Interviewer: What chemical problem does this site pose for an antibody?

Designer: The target, a cyanophage baseplate Pam3 plug gp18 domain-containing protein, presents charged side chains beside hydrophobic ones. A binder must cover the greasy surface while compensating any charge it takes out of water.

Interviewer: Here is the target: MSRYSVAVQALPAQTFTARLGKNTVTVELQWMARFEVFRVNILTALDSPLTMGRFLLPNIDLLAGLYPPPSISYGSLVLEGDPATPDNLGIDNVLVWSDE

And the starting antibody Fv: VH: EVQLVESGGGLVQPGRSLRLSCTASGFTFSKHVMDWVRQAPGKGLEWVAEIEPTPYSGHTEYAESVKGRFTISRDDSKSIVYLQMNSLRTEDTALYYCTRLSYVVTETAIYEWFDVWGKGTTVTVSS VL: DIQMTQSPSSVSASVGDRVTITCRASQSISDHLNWYQQKPGKAPKLLIYKASTLHSGVPSRFSGSGSGTDFTLTISSLQPEDFASYFCQQSNSLPPTFGGGTKVEME

Folding the sequences together gives this model.
Amino acid sequence: MSRYSVAVQALPAQTFTARLGKNTVTVELQWMARFEVFRVNILTALDSPLTMGRFLLPNIDLLAGLYPPPSISYGSLVLEGDPATPDNLGIDNVLVWSDE
Amino acid sequence: EVQLVESGGGLVQPGRSLRLSCTASGFTFSKHVMDWVRQAPGKGLEWVAEIEPTPYSGHTEYAESVKGRFTISRDDSKSIVYLQMNSLRTEDTALYYCTRLSYVVTETAIYEWFDVWGKGTTVTVSS
Amino acid sequence: DIQMTQSPSSVSASVGDRVTITCRASQSISDHLNWYQQKPGKAPKLLIYKASTLHSGVPSRFSGSGSGTDFTLTISSLQPEDFASYFCQQSNSLPPTFGGGTKVEME
């Protein structure tokens, strides 16, 4: 069982690569001021959508309900701590990957 | 108690202007999207305009029928939303409601609705 | 713009009747549909959001169903306070658009 934090910055928008176990993905975060929430898009290393239009809520697995090919396991990706804002992301909360 | 109170309606000739005001109370006004929705006599509801909270965007949107003629604005220090209506036409005749937008965020979707409405202020545009 | 077509435009009914109102969107709106009640001389009041979720304080005789383009509001046993106009509204895309309304009136 592995568990580690995924680095994020307190910004209203960011795009970065992250390792989710053995898999490298691109993560896009965009603050939606109207709804006070970050929208999350995650793409594979080949820029294919893995999941799109999710919302970054505390204790919700961003990878829930995915059915990847049998050779791929993405694990779980969960925001722990306070609800995220552009001022507190990665400071009052932590984005955590785990394989269970 | 959450309340919205509209004012500024009246009878005006085509081509003239009016400014509607909506005074809000009982909630943190500066955190909410505010809208105007109108209802012509004996007709359905038509969305007119909306304005987002100022600290993050202040973005405005307008119905095509009023774009370029109407301007929505807000004064968060007074908890007032305004609708400046220029170049009024007879088809602008309606009861104008101020509304507060509410929403809920789920893991995969956002749902919105108009949860607080004022009593409306009547605008009549006729010769 | 997404056009919302509501039917019937009016219905005459008696207390205790089952009333069904339909709403059709010109393109898919998923479940982003709201229902409002408007009594004469009053502002609209939310009944249902997310096609089928009752707003707090709304009596259980109201129910909503549908997804995609076809939606239904049902009043299982009409009460005297239910004589009003009813409007659907999509919140899937800007601009938000309303159905033309259904007036439920006493027979």

How should we read the results?

Designer: All structures and binding effects are model predictions, and experiments might show something different. Numbering is sequential along each chain. Antibody residues are marked heavy or light, and the others are the target's.

Interviewer: The first candidate is heavy Y103W, in CDR-H3. What happens?

Designer: It is predicted to bind about as well as the start. Either ring rests against target Phe35 and hydrogen-bonds to its backbone, so tryptophan seems to add little. Heavy Thr108 loses contact with Arg54. The start remains the parent sequence, the best so far.

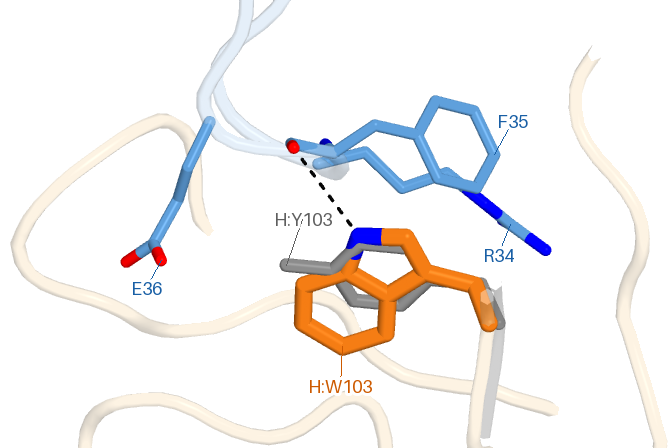
Heavy Y103W, with the old side chain gray, the new one orange, and target Arg34, Phe35 and Glu36 blue. Only one of the repeated predictions is pictured each time, with dashes for its possible hydrogen bonds; the description keeps to bonds found in a majority of the models.

Interviewer: What about heavy E52Y with heavy P53R, in CDR-H2?

Designer: This is expected to be a much stronger binder, and it becomes the parent sequence. Heavy Tyr52 gives up the glutamate's salt bridge to Arg34 but covers both Ala33 and Arg34 in a target loop. Where proline had no steady contact, heavy Arg53 forms a salt bridge with Glu36 and a hydrogen bond to the Arg34 backbone. Heavy Tyr56 gains a hydrogen bond to Trp31, while heavy Thr108 loses its packing against Arg54. This candidate alone cannot divide the credit between the substitutions.

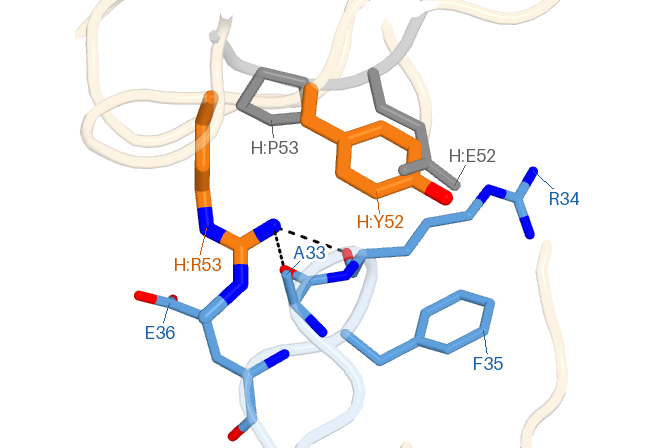
Heavy E52Y and P53R with target Ala33, Arg34, Phe35 and Glu36.

Interviewer: And heavy Y56G together with heavy V105P?

Designer: The pair is predicted to bind worse. Glycine removes the CDR-H2 ring that meets Trp31 and Ala33. In CDR-H3, valine touches Val37, Phe55 and Leu57, whereas proline reaches only Leu57. Either loss could be responsible.

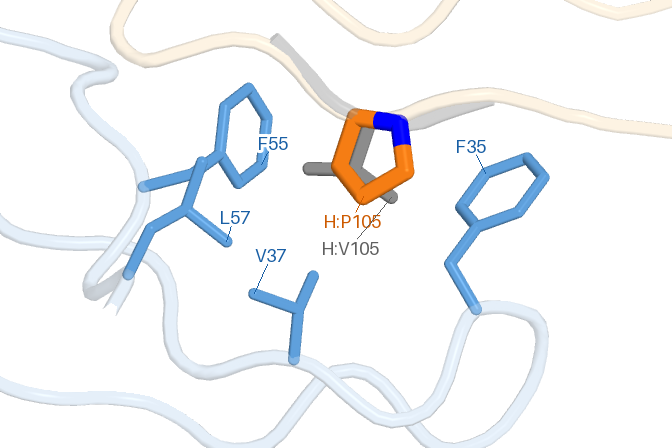
Heavy V105P with target Phe35, Val37, Phe55 and Leu57.

Interviewer: How do heavy T106S and heavy I110Y fare, both in CDR-H3?

Designer: They are far inferior by the score. Serine, like threonine, only grazes Phe55 and Leu57. Heavy Tyr110 keeps isoleucine's contacts with Phe35 and Phe55 but loses Met32, and a new hydrogen bond from heavy Tyr103 to Glu36 does not compensate. I suspect the bulky ring fits poorly, though the substitutions are not separated here.

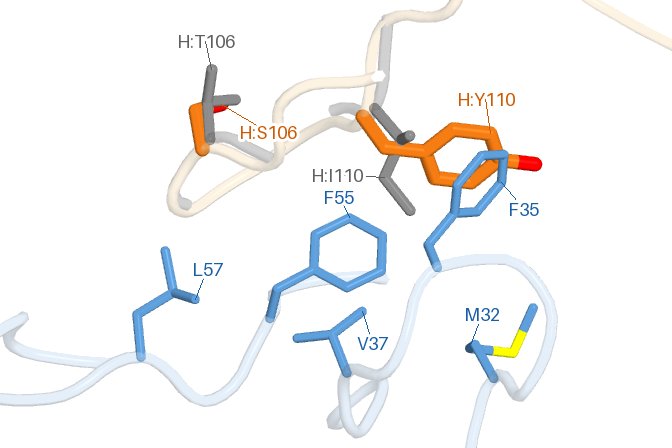
Heavy T106S and I110Y with target Met32, Phe35, Phe55 and Leu57.

Interviewer: What does heavy Y52D do?

Designer: It is predicted to destabilize the complex. The short aspartate leaves Ala33 and hardly reaches Arg34. Heavy Tyr56 also lets go of Trp31, and heavy Arg53 no longer packs against Glu36, although heavy Tyr103 gains a hydrogen bond there. The lost ring may help position its neighbours.

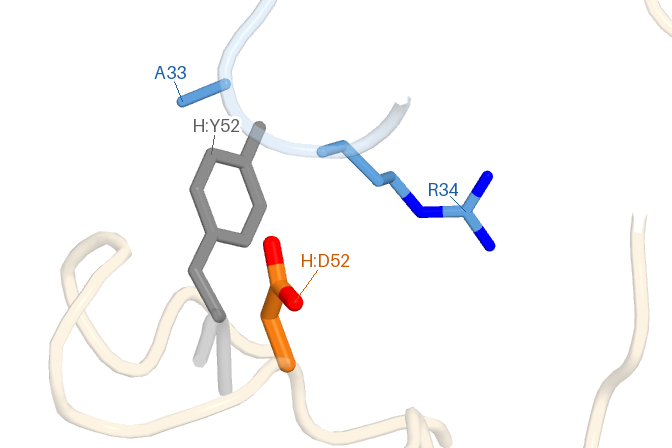
Heavy Y52D with target Ala33 and Arg34.

Interviewer: And the neutral counterpart, heavy Y52N?

Designer: That candidate is much less likely to bind, by the model. Asparagine still lies against Arg34 but misses Ala33. It probably covers too little surface, though that hardly explains the size of the drop.

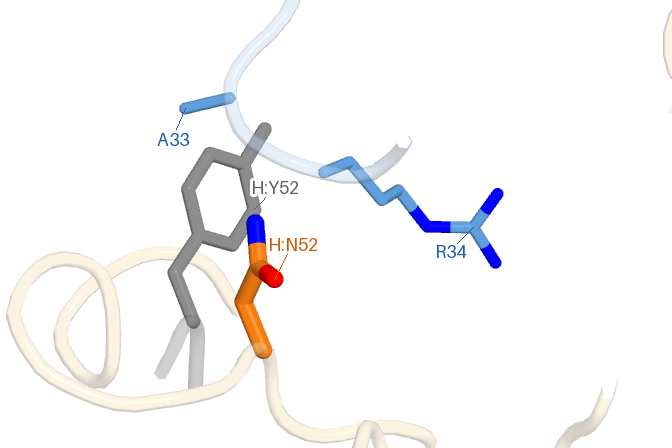
Heavy Y52N beside target Ala33 and Arg34.

Interviewer: What about heavy I110W alone?

Designer: It is expected to be a much weaker binder. Tryptophan touches Phe35 and Phe55 but loses Met32, just as tyrosine does here, and heavy Val105 loses Leu57. I infer that this hydrophobic patch suits a branched aliphatic side chain better than a broad ring.

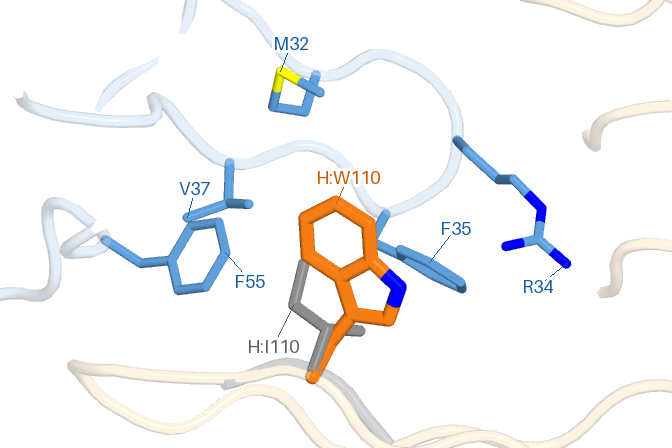
Heavy I110W among target Met32, Phe35, Val37 and Phe55.

Interviewer: Nearby in CDR-H3, how does heavy T108L do?

Designer: Predicted binding is essentially unchanged, so the parent sequence stays. Threonine skims the strand residues Gly53, Arg54 and Phe55, while leucine settles against Arg54. That added contact appears to be worth little.

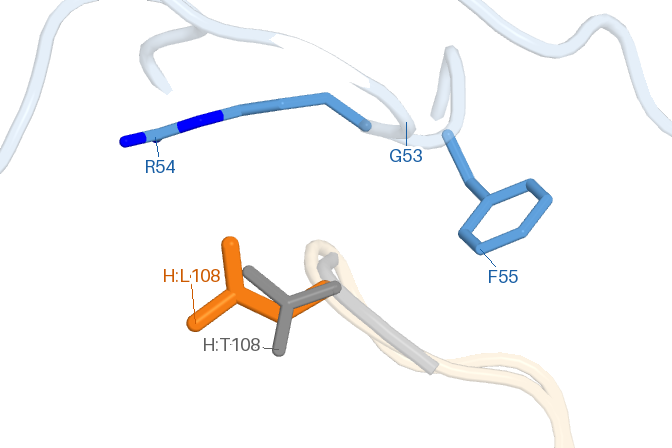
Heavy T108L with target Gly53, Arg54 and Phe55.

Interviewer: What follows from heavy E50K, in CDR-H2?

Designer: It is predicted to destabilize the complex severely. The glutamate lies against Arg34 and forms a salt bridge with it. With lysine, the model finds no reliable bound arrangement, so I cannot describe new contacts. Replacing attraction with repulsion is the likely cause.

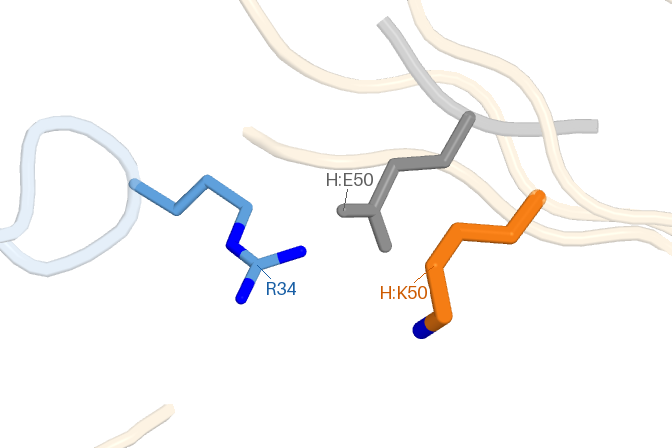
Heavy E50K with target Arg34.

Interviewer: And heavy Y52S?

Designer: By the score, it is far inferior. Serine loses Ala33 and only brushes Arg34. The hydrogen bonds from heavy Tyr56 to Trp31 and from heavy Tyr103 to the Phe35 backbone disappear, although heavy Tyr56 picks up Glu36. Again, a small side chain seems unable to replace the ring.

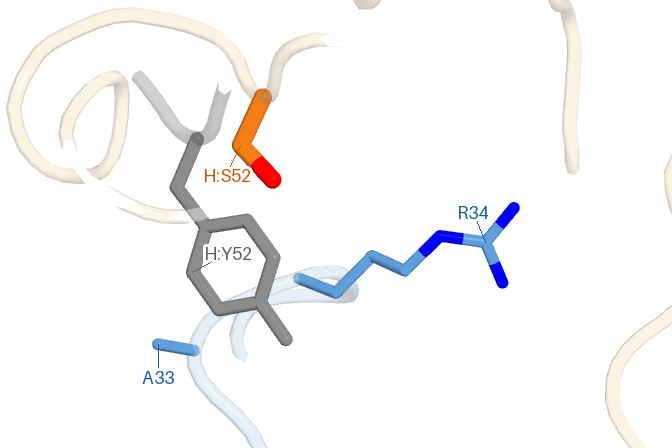
Heavy Y52S near target Ala33 and Arg34.

Interviewer: Back in CDR-H3, what does heavy E112Q change?

Designer: It is about level with the parent sequence by the score, and is not kept. The salt bridge to Arg34 becomes a hydrogen bond, the Phe35 contact persists, and light Leu94 in CDR-L3 now meets Arg34. A neutral polar partner appears sufficient here.

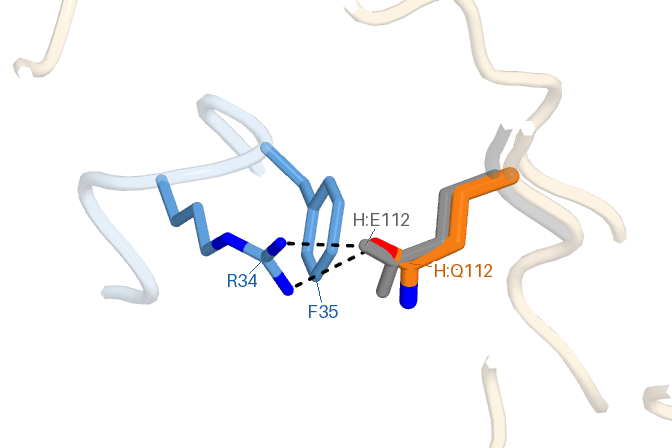
Heavy E112Q with target Arg34 and Phe35.

Interviewer: And heavy E112D?

Designer: This candidate is predicted to bind better and becomes the parent sequence. Aspartate preserves both the Arg34 salt bridge and the Phe35 contact. Light Leu94 comes against Arg34, and heavy Tyr56 against Glu36. Glutamine also brings in light Leu94, so the advantage may lie in holding the charge on a shorter, less flexible side chain.

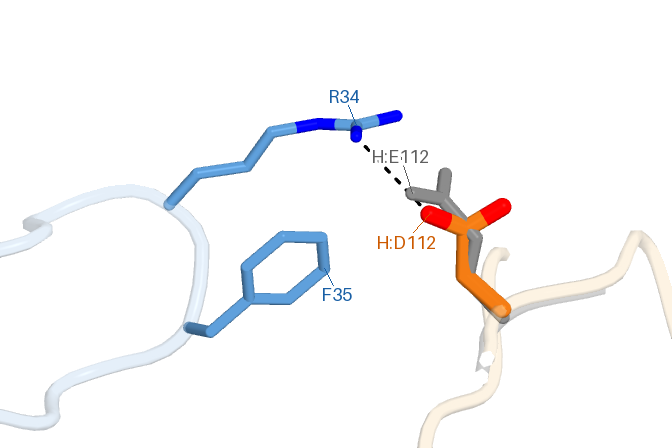
Heavy E112D beside target Arg34 and Phe35.

Interviewer: In that background, what about heavy Y52E?

Designer: It is expected to be a weaker binder, which shows that the tyrosine itself contributes in the model. Glutamate touches Arg34 without a salt bridge and misses Ala33. Heavy Arg53 gains hydrogen bonds to the backbone of both, but heavy Tyr56 trades Ala33 and Glu36 for Pro86, and light Leu94 leaves Arg34. Attraction to Arg34 may explain why the acids cost less than asparagine or serine.

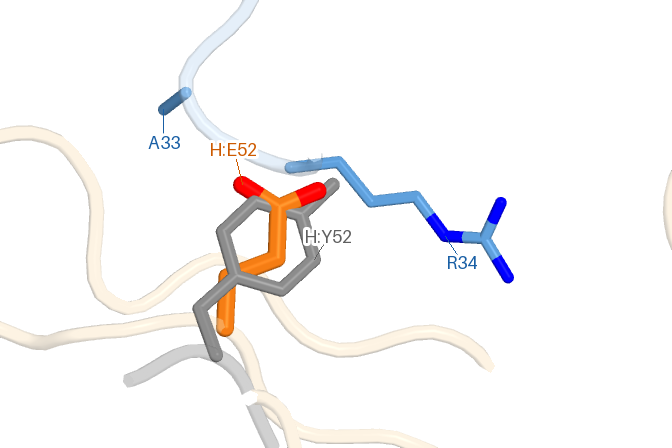
Heavy Y52E with target Ala33 and Arg34.

Interviewer: How about heavy Y52M with heavy T108S?

Designer: Together they are predicted to bind much worse. Methionine keeps Arg34 but not Ala33, and serine gives up the packing that threonine has against Arg54 in this parent sequence. Heavy Tyr56 loses Glu36 and light Leu94 loses Arg34, while heavy Glu107 gains a salt bridge to Arg54. Losing the ring fits the earlier pattern, but serine may share the blame.

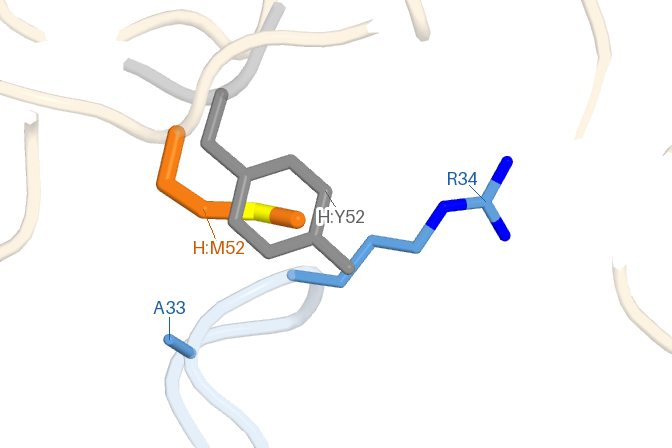
Heavy Y52M beside target Ala33 and Arg34.

Interviewer: What does heavy E107P do in CDR-H3?

Designer: It is predicted to stabilize the complex, and it is carried forward. Proline retains the main-chain hydrogen bond with Phe55 and the contact with Ile60, then adds Leu57. Its nonpolar ring plausibly suits those aliphatic residues and may stiffen the loop, while its carbonyl can still accept a hydrogen bond.

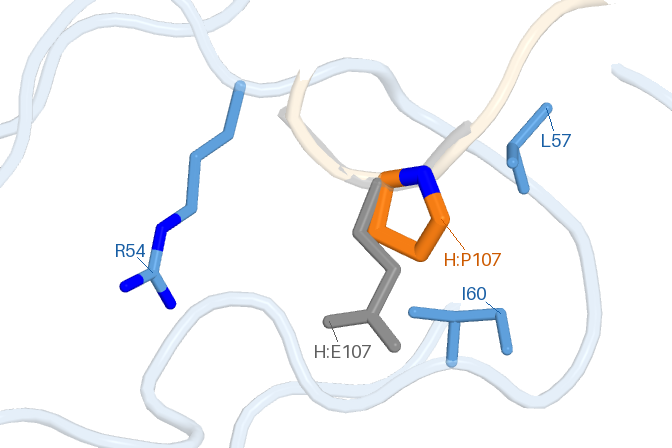
Heavy E107P with target Arg54, Leu57 and Ile60.

Interviewer: And heavy R53K?

Designer: It is about equally likely to bind, by the model, so arginine stays. Both side chains lie against Glu36 and form a salt bridge with it, suggesting that either positive group serves.

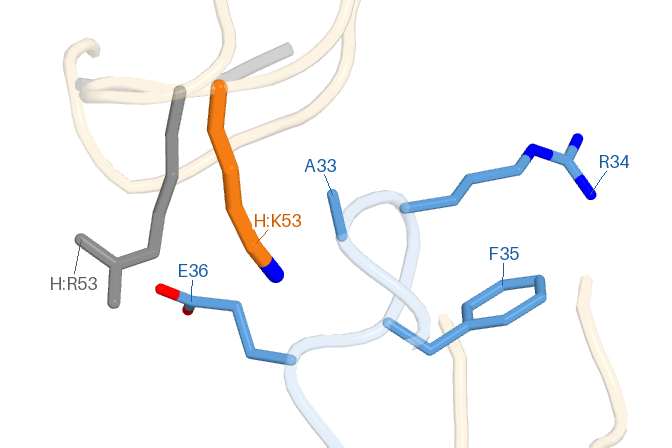
Heavy R53K with target Ala33, Arg34, Phe35 and Glu36.

Interviewer: Which candidate is best overall?

Designer: The one carrying heavy E52Y, P53R, E107P and E112D. It is predicted to bind far better than the start, with a confidently modelled interface.

Its sequence is: VH: EVQLVESGGGLVQPGRSLRLSCTASGFTFSKHVMDWVRQAPGKGLEWVAEIYRTPYSGHTEYAESVKGRFTISRDDSKSIVYLQMNSLRTEDTALYYCTRLSYVVTPTAIYDWFDVWGKGTTVTVSS VL: DIQMTQSPSSVSASVGDRVTITCRASQSISDHLNWYQQKPGKAPKLLIYKASTLHSGVPSRFSGSGSGTDFTLTISSLQPEDFASYFCQQSNSLPPTFGGGTKVEME

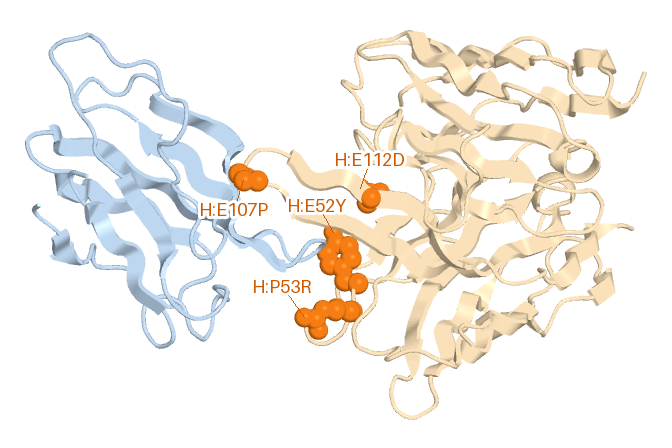
The whole final complex, with the target pale blue, the binder pale orange, and side chains that differ from the start as orange spheres.

Interviewer: So what does this target want from a binder?

Designer: The predictions favor surrounding target Arg34 with an acid at heavy 50, tyrosine at heavy 52 and preferably aspartate at heavy 112, with light Leu94 alongside. Arginine or lysine at heavy 53 pairs with Glu36. Heavy Tyr56 covers Trp31 and Ala33, and a hydrogen-bonding aromatic at heavy 103 engages Phe35.

Across the hydrophobic surface of Met32, Val37, Phe55, Leu57 and Ile60, they favor compact nonpolar side chains: heavy Val105, heavy Pro107 and heavy Ile110. Heavy 108 accepts threonine or leucine. They argue against a positive charge at heavy 50, losing the ring at heavy 52, large aromatics at heavy 110, and combining glycine at heavy 56 with proline at heavy 105.